Client: The target is a 4Fe-4S ferredoxin-type domain-containing protein. What is its site like? I am starting from an 81-residue minibinder.

Target: MKIKISNCRDPKNCMKCIEICPAKIFVLKPMGTKKLSNYVKKWEIRAIFKDLCNGCMECVEICPEKCIRIEF

Starting binder: QYHVAPILYDENDPDYTFPFFLPKAGSKSRIFEINGGPMIAKFAKKYKNASKSEKRKLHREYLKIHRKGRRLARKEAKKLQ

Consultant: The target's site mixes hydrophobic residues, including Leu28, Leu36, Trp43 and Phe49, with charged ones, including Lys24, Lys35 and Asp51. Every structure and effect here comes from computational prediction of the interface, not from measurement. Each candidate is built on the best design so far, the reference, and compared with it.

Client: If you try A5P+I7V+I31P+K55E in the binder, what outcome do you anticipate?

Consultant: A decline in predicted binding. Neither the start nor this candidate is placed reliably on the target, so contacts cannot explain it. Both prolines fall in strands, where they may disrupt backbone hydrogen bonding.

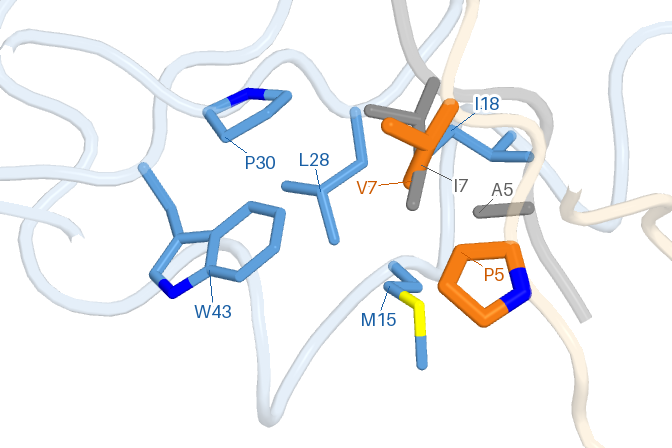
I7V and A5P near target Met15, Leu28 and Trp43, with old side chains gray, new ones orange and target residues blue. Each close-up shows one of several predicted models, with close polar atoms joined by dashes; the description keeps to bonds found in a majority of the models.

Client: Up, down or flat: binding after P6S+F43K+R70H?

Consultant: Down, by prediction. The binder's first strand loses a proline, its first helix an aromatic ring and its second helix a positive charge. The binding geometry remains uncertain, and so does the cause.

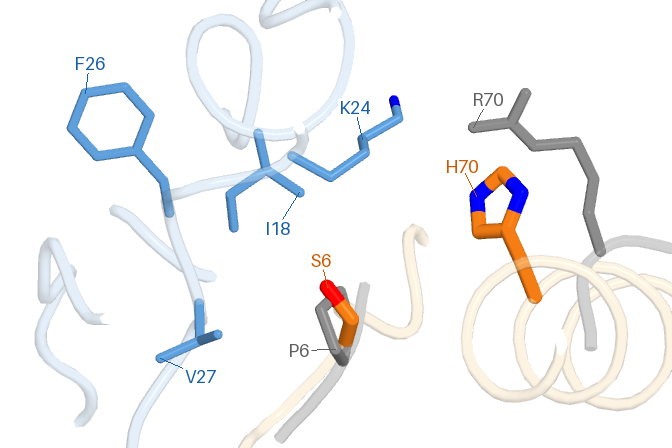
P6S and R70H near target Ile18, Lys24, Phe26 and Val27.

Client: Is binding lower or higher after I7L+Y47T+L63E?

Consultant: Lower, as modelled. A loop side chain changes shape, while the helices lose a ring and gain an acid. There are no dependable contacts to interpret.

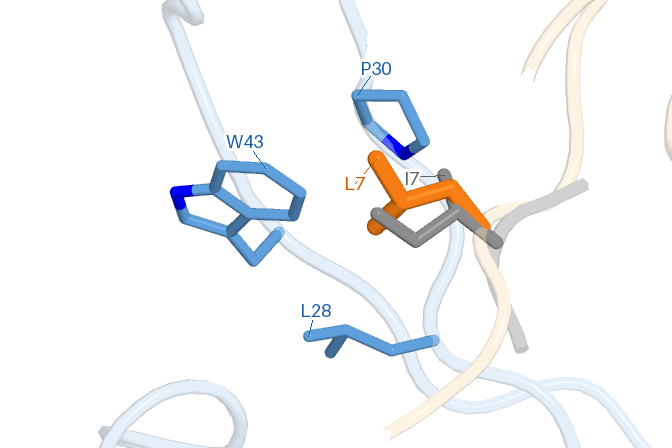
I7L near target Leu28, Pro30 and Trp43.

Client: Would a panel without H3M+P6Y+L8W+H59L miss a better binder?

Consultant: No, predicted binding declines. More hydrophobic side chains around the first strand and in the second helix still yield no credible placement.

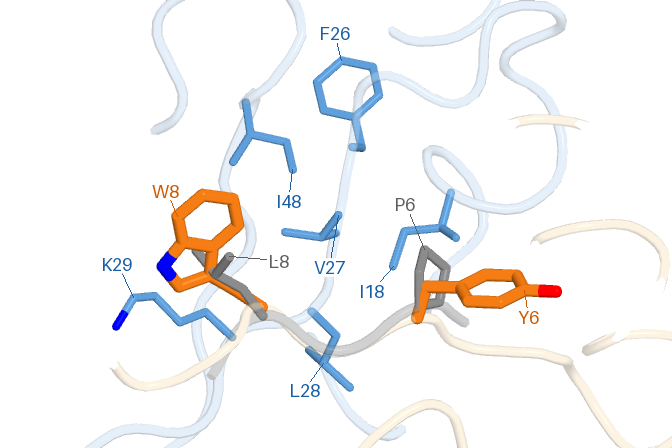
L8W and P6Y near target Phe26, Val27, Leu28 and Ile48.

Client: Would swapping the reference for P6E+F18H+K55N+Y62F improve our hit?

Consultant: No, a predicted setback. These strand, loop and helix edits lower the binder's positive charge, but the complex is too uncertain to show whether that matters. The start remains the reference.

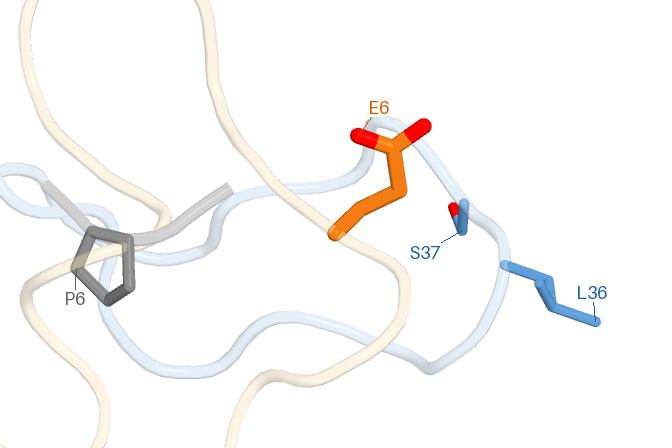
P6E near target Leu36 and Ser37, with the old binder laid onto the new pose.

Client: What outcome do you anticipate from F18W+P23I?

Consultant: A large predicted improvement, making this the reference. The binder now has a well-defined position, although neither Trp18, in a loop, nor Ile23, in the second strand, touches the target consistently. Removing proline may help that strand form, but the two edits are not separated.

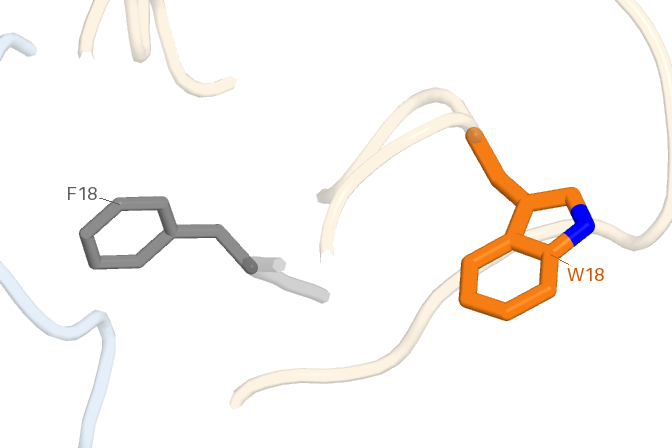
F18W, with the old binder laid onto the new pose and no target residue close enough to draw.

Client: Does I7D+L63E send binding up, down or leave it flat?

Consultant: Far down, in the prediction. In the reference, binder loop residue Ile7 nestles against target Pro30, Leu36 and Trp43, and second-helix Leu63 rests on target Lys24. With the acids, reliable docking disappears. Burying aspartate in that hydrophobic patch is probably costly, though L63E may contribute.

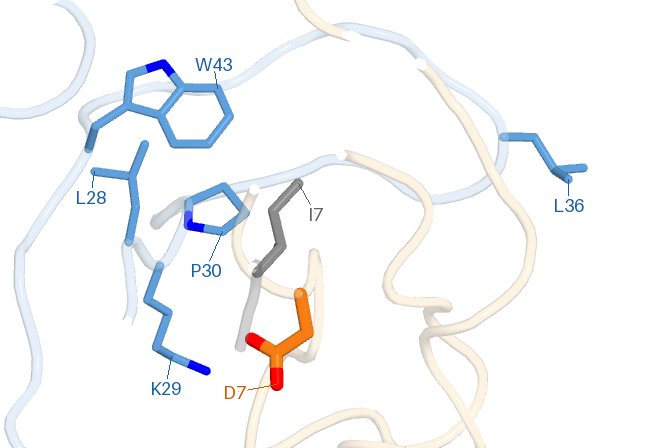
I7D near target Pro30, Leu36 and Trp43.

Client: Is binding lower or higher with E11S+S29G+R30G+Y47N?

Consultant: Much lower, as computed. Binder position 29 loses its hydrogen bond to target Lys12, and position 30 its faint contact with Asn38. Loop position 11 leaves target Lys34 and only grazes Lys29, while first-helix Asn47 still meets target Phe49. Consecutive glycines may loosen the third strand.

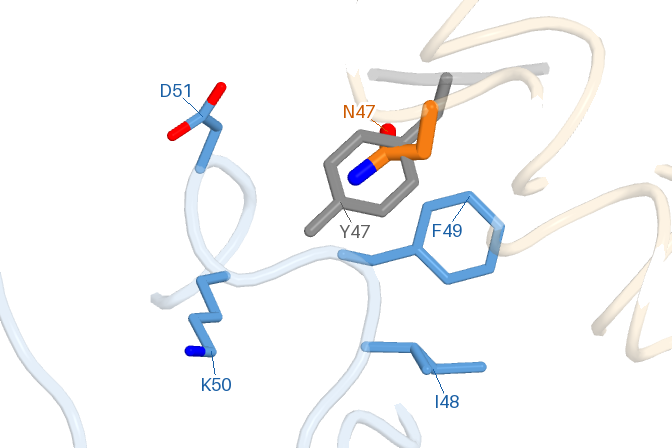
Y47N near target Ile48, Phe49 and Asp51.

Client: Would leaving out I40V+Y47F+K68L mean missing a better binder?

Consultant: No, binding is expected to decline. Binder Phe47 keeps tyrosine's contact with target Phe49, first-helix position 40 loses its light touch on target Val27 and Ile48, and second-helix position 68 has no regular partner either way. Elsewhere, a binder loop loses salt bridges to target Lys29 and Lys35 and a hydrogen bond to Leu36. No single cause stands out.

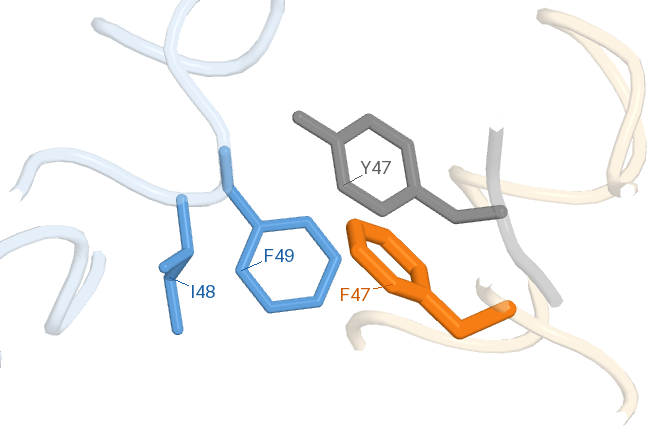
Y47F near target Ile48 and Phe49, with the old binder laid onto the new pose.

Client: Would replacing the reference with F20K+M39P+Y47F+K68L improve our hit?

Consultant: Yes, a predicted improvement, and all four edits carry forward. Binder Phe47 now reaches target Asp51 and Leu52 as well as Phe49, a largely nonpolar patch that may suit a ring without a hydroxyl. Second-strand Lys20 lies against target Leu36 as phenylalanine does, while binder positions 39 and 68 make no lasting contact.

The previous candidate shares Y47F+K68L and loses the same polar loop contacts, so the difference lies in adding F20K+M39P, retaining Ile40, or both.

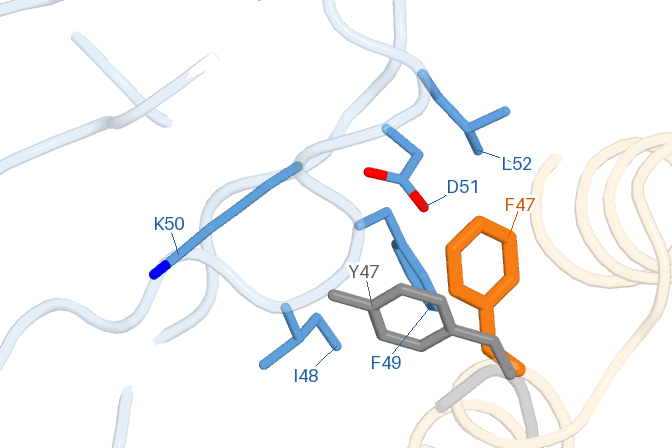
Y47F near target Phe49, Asp51 and Leu52.

Client: What do you expect from D10Q+R70H?

Consultant: Essentially no change in predicted binding, so the reference stays. Binder loop position 10 loses contact with target Lys34, as binder Leu22 does with target Met15. R70H removes a positive charge near target Lys24, and that relief might offset the losses.

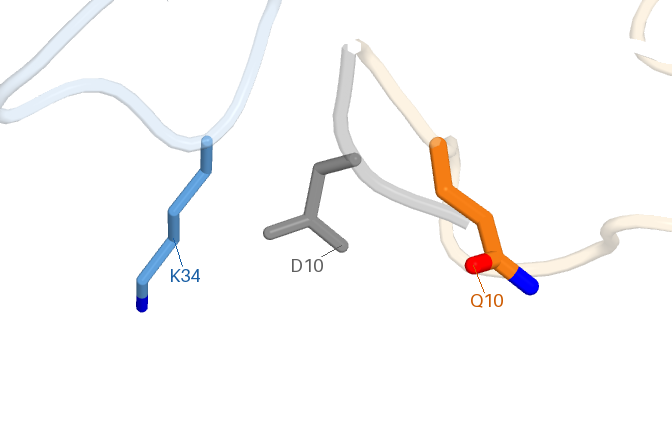
D10Q near target Lys34.

Client: Up, down or flat after A44I+F47Y+Y62L?

Consultant: Sharply down, by prediction. In the second helix, Leu62 still touches target Lys24 and Phe49 but lacks the hydroxyl that bonds Tyr62 to that lysine's backbone. In the first helix, the enlarged residue 44 shifts from target Ile48 to Phe49, and Tyr47 adds a hydrogen bond to target Leu52's backbone. The fit around target Phe49 may suffer despite this new bond.

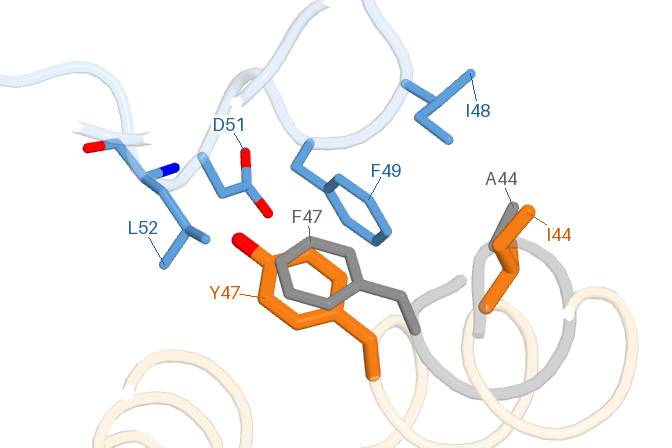
F47Y and A44I near target Ile48, Phe49 and Leu52.

Client: Does T17S+S27N+A41S make binding lower or higher?

Consultant: Higher, as modelled, and this becomes the reference. Binder loop positions 17 and 27 and first-helix position 41 have no persistent target partners before or after, so contacts leave the gain unexplained.

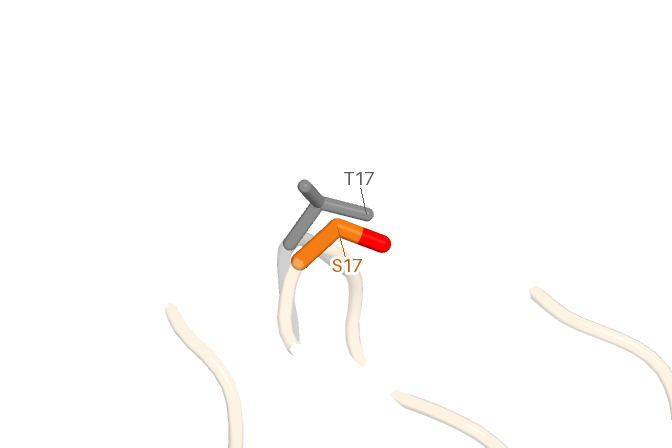
T17S, with no target residue close enough to draw.

Client: If I omit D15N+A77V, do I miss a better binder?

Consultant: No, predicted binding weakens. Binder loop residue Asp15 forms a salt bridge with target Lys35 that neutral asparagine cannot keep, and binder Ile7 and Tyr9 lose touch with target Leu36. These losses plausibly outweigh new loop contacts, including a salt bridge to target Lys29. Second-helix position 77 stays outside the interface.

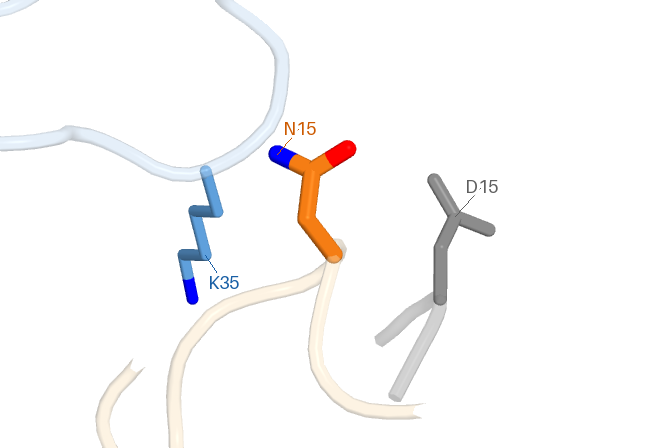
D15N near target Lys35.

Client: Would moving to H3R+Y16G+F47Y+H59Q improve our hit?

Consultant: No, a computed setback. First-strand Arg3 replaces histidine's hydrogen bond to target Glu19 with a salt bridge and reaches Cys14 and Met15, but approaches the target's positive Lys16. Binder Tyr47 adds contact with target Ile48. Second-helix Gln59 keeps the hydrogen bond to target Ala23's backbone but no longer packs against that residue.

Binder position 16 has no steady partner, yet glycine there may loosen its loop, which loses packing against target Lys34 and Lys35.

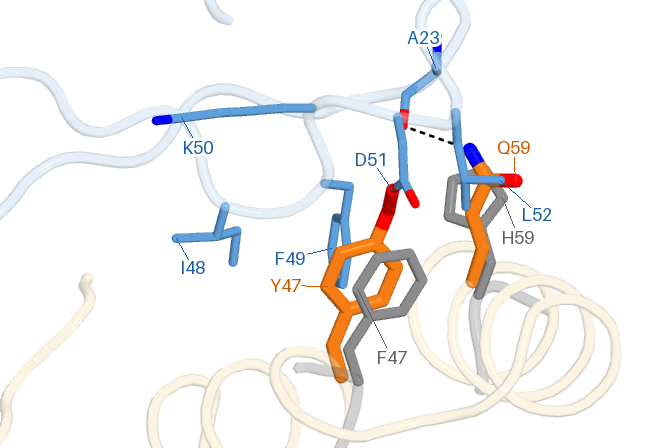
F47Y and H59Q near target Ala23, Ile48, Phe49 and Leu52.

Client: If you try A5L+H59N, what do you anticipate?

Consultant: A large decline in predicted binding. First-strand Leu5 meets the same target residues as alanine, Met15, Ile18 and Leu28, so its bulk may simply crowd them. Binder Asn59, like glutamine, keeps the hydrogen bond but loses the packing at target Ala23. Binder Asp13 also lets go of target Lys34, Lys35 and Leu36. Either edit could be responsible.

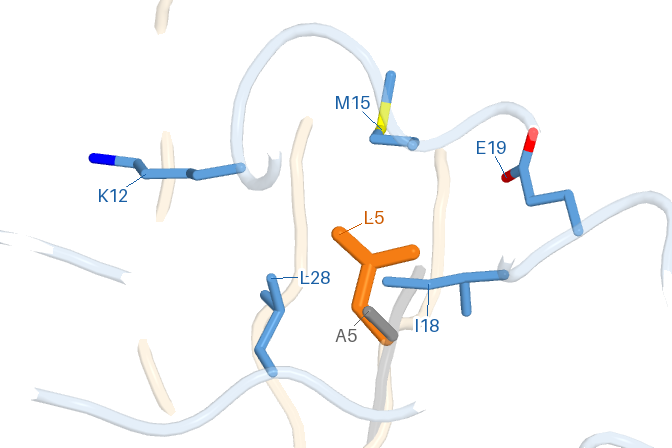
A5L near target Met15, Ile18 and Leu28.

Client: Up, down or flat with P6W+F47E+H59I?

Consultant: Steeply down, as computed. Binder Glu47 only brushes target Phe49 and loses Asp51 and Leu52, perhaps because an acid suits neither the nonpolar surface nor the nearby aspartate. Binder Ile59 gives up target Ala23, hydrogen bond included, and sits against Phe49 and Leu52. Binder Trp6 keeps the backbone bond to target Leu28 but loses proline's contact with Val27.

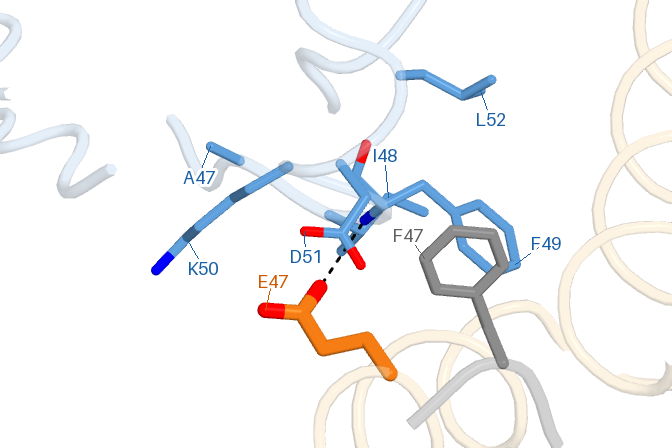
F47E near target Phe49, Asp51 and Leu52.

Client: Is binding lower or higher after P19A+I40V+A77V?

Consultant: Higher, by prediction, and all three edits carry forward. Binder positions 19, in a loop, and 77 remain without steady partners, while Val40 skims target Val27 and Ile48 as isoleucine does. Binder Leu22 loses target Met15, and binder Tyr62 loses its hydrogen bond, so contacts do not account for the gain. I40V and A77V also appear in unsuccessful candidates, which shows why a group's result cannot be assigned to each member.

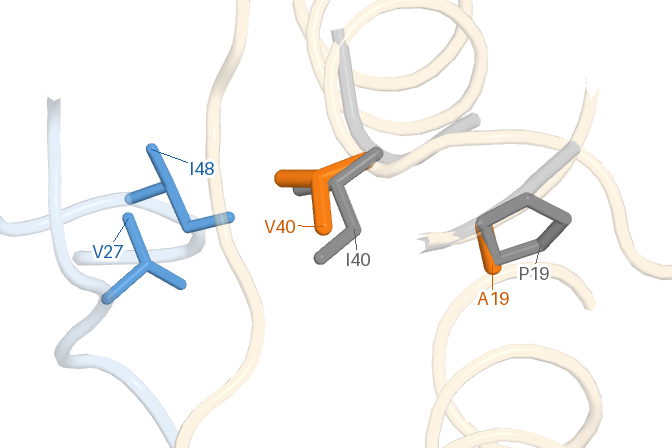
I40V and P19A, with target Val27 and Ile48.

Client: Which design is best overall?

Consultant: That last candidate, which has a confidently modelled interface and is predicted to bind far better than the start. It carries T17S+F18W+P19A+F20K+P23I+S27N+M39P+I40V+A41S+Y47F+K68L.

Final binder: QYHVAPILYDENDPDYSWAKFLIKAGNKSRIFEINGGPPVSKFAKKFKNASKSEKRKLHREYLKIHRLGRRLARKEVKKLQ

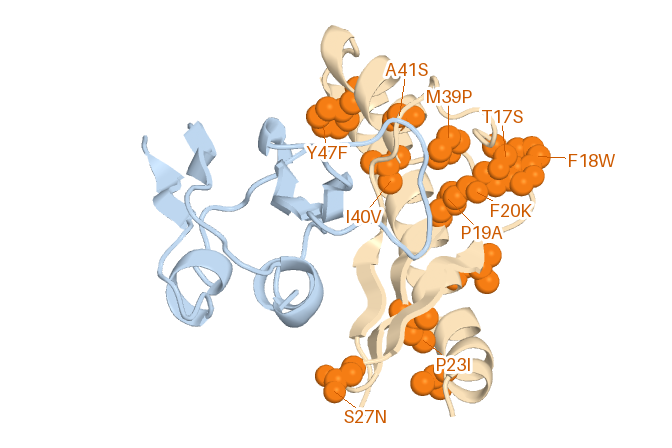
The final complex, with the target pale blue, the binder pale orange and side chains that differ from the start as orange spheres.

Client: What does this target want from a binder?

Consultant: The predictions favor two hydrophobic anchors, although grouped edits make each preference an inference. In one, binder Pro6 and Leu8 make backbone hydrogen bonds with target Leu28, alongside a small Ala5 and a nonpolar Ile7 against target Pro30, Leu36 and Trp43. In the other, the binder's aromatic Phe43, Phe47 and Tyr62 gather around target Phe49, while binder His59 both packs and hydrogen bonds at target Ala23.

Around these, the favored designs keep polar partners: binder His3 for target Glu19, Ser29 for target Lys12, and acidic Asp13 and Asp15 by target Lys34 and Lys35.

The predictions disfavor candidates with acids at binder positions 7, 47 or 63, extra bulk at 5 or 44, replacements for His59, or glycines in the third strand. They also favor exploring beyond the interface, since most retained edits make no steady contact with the target.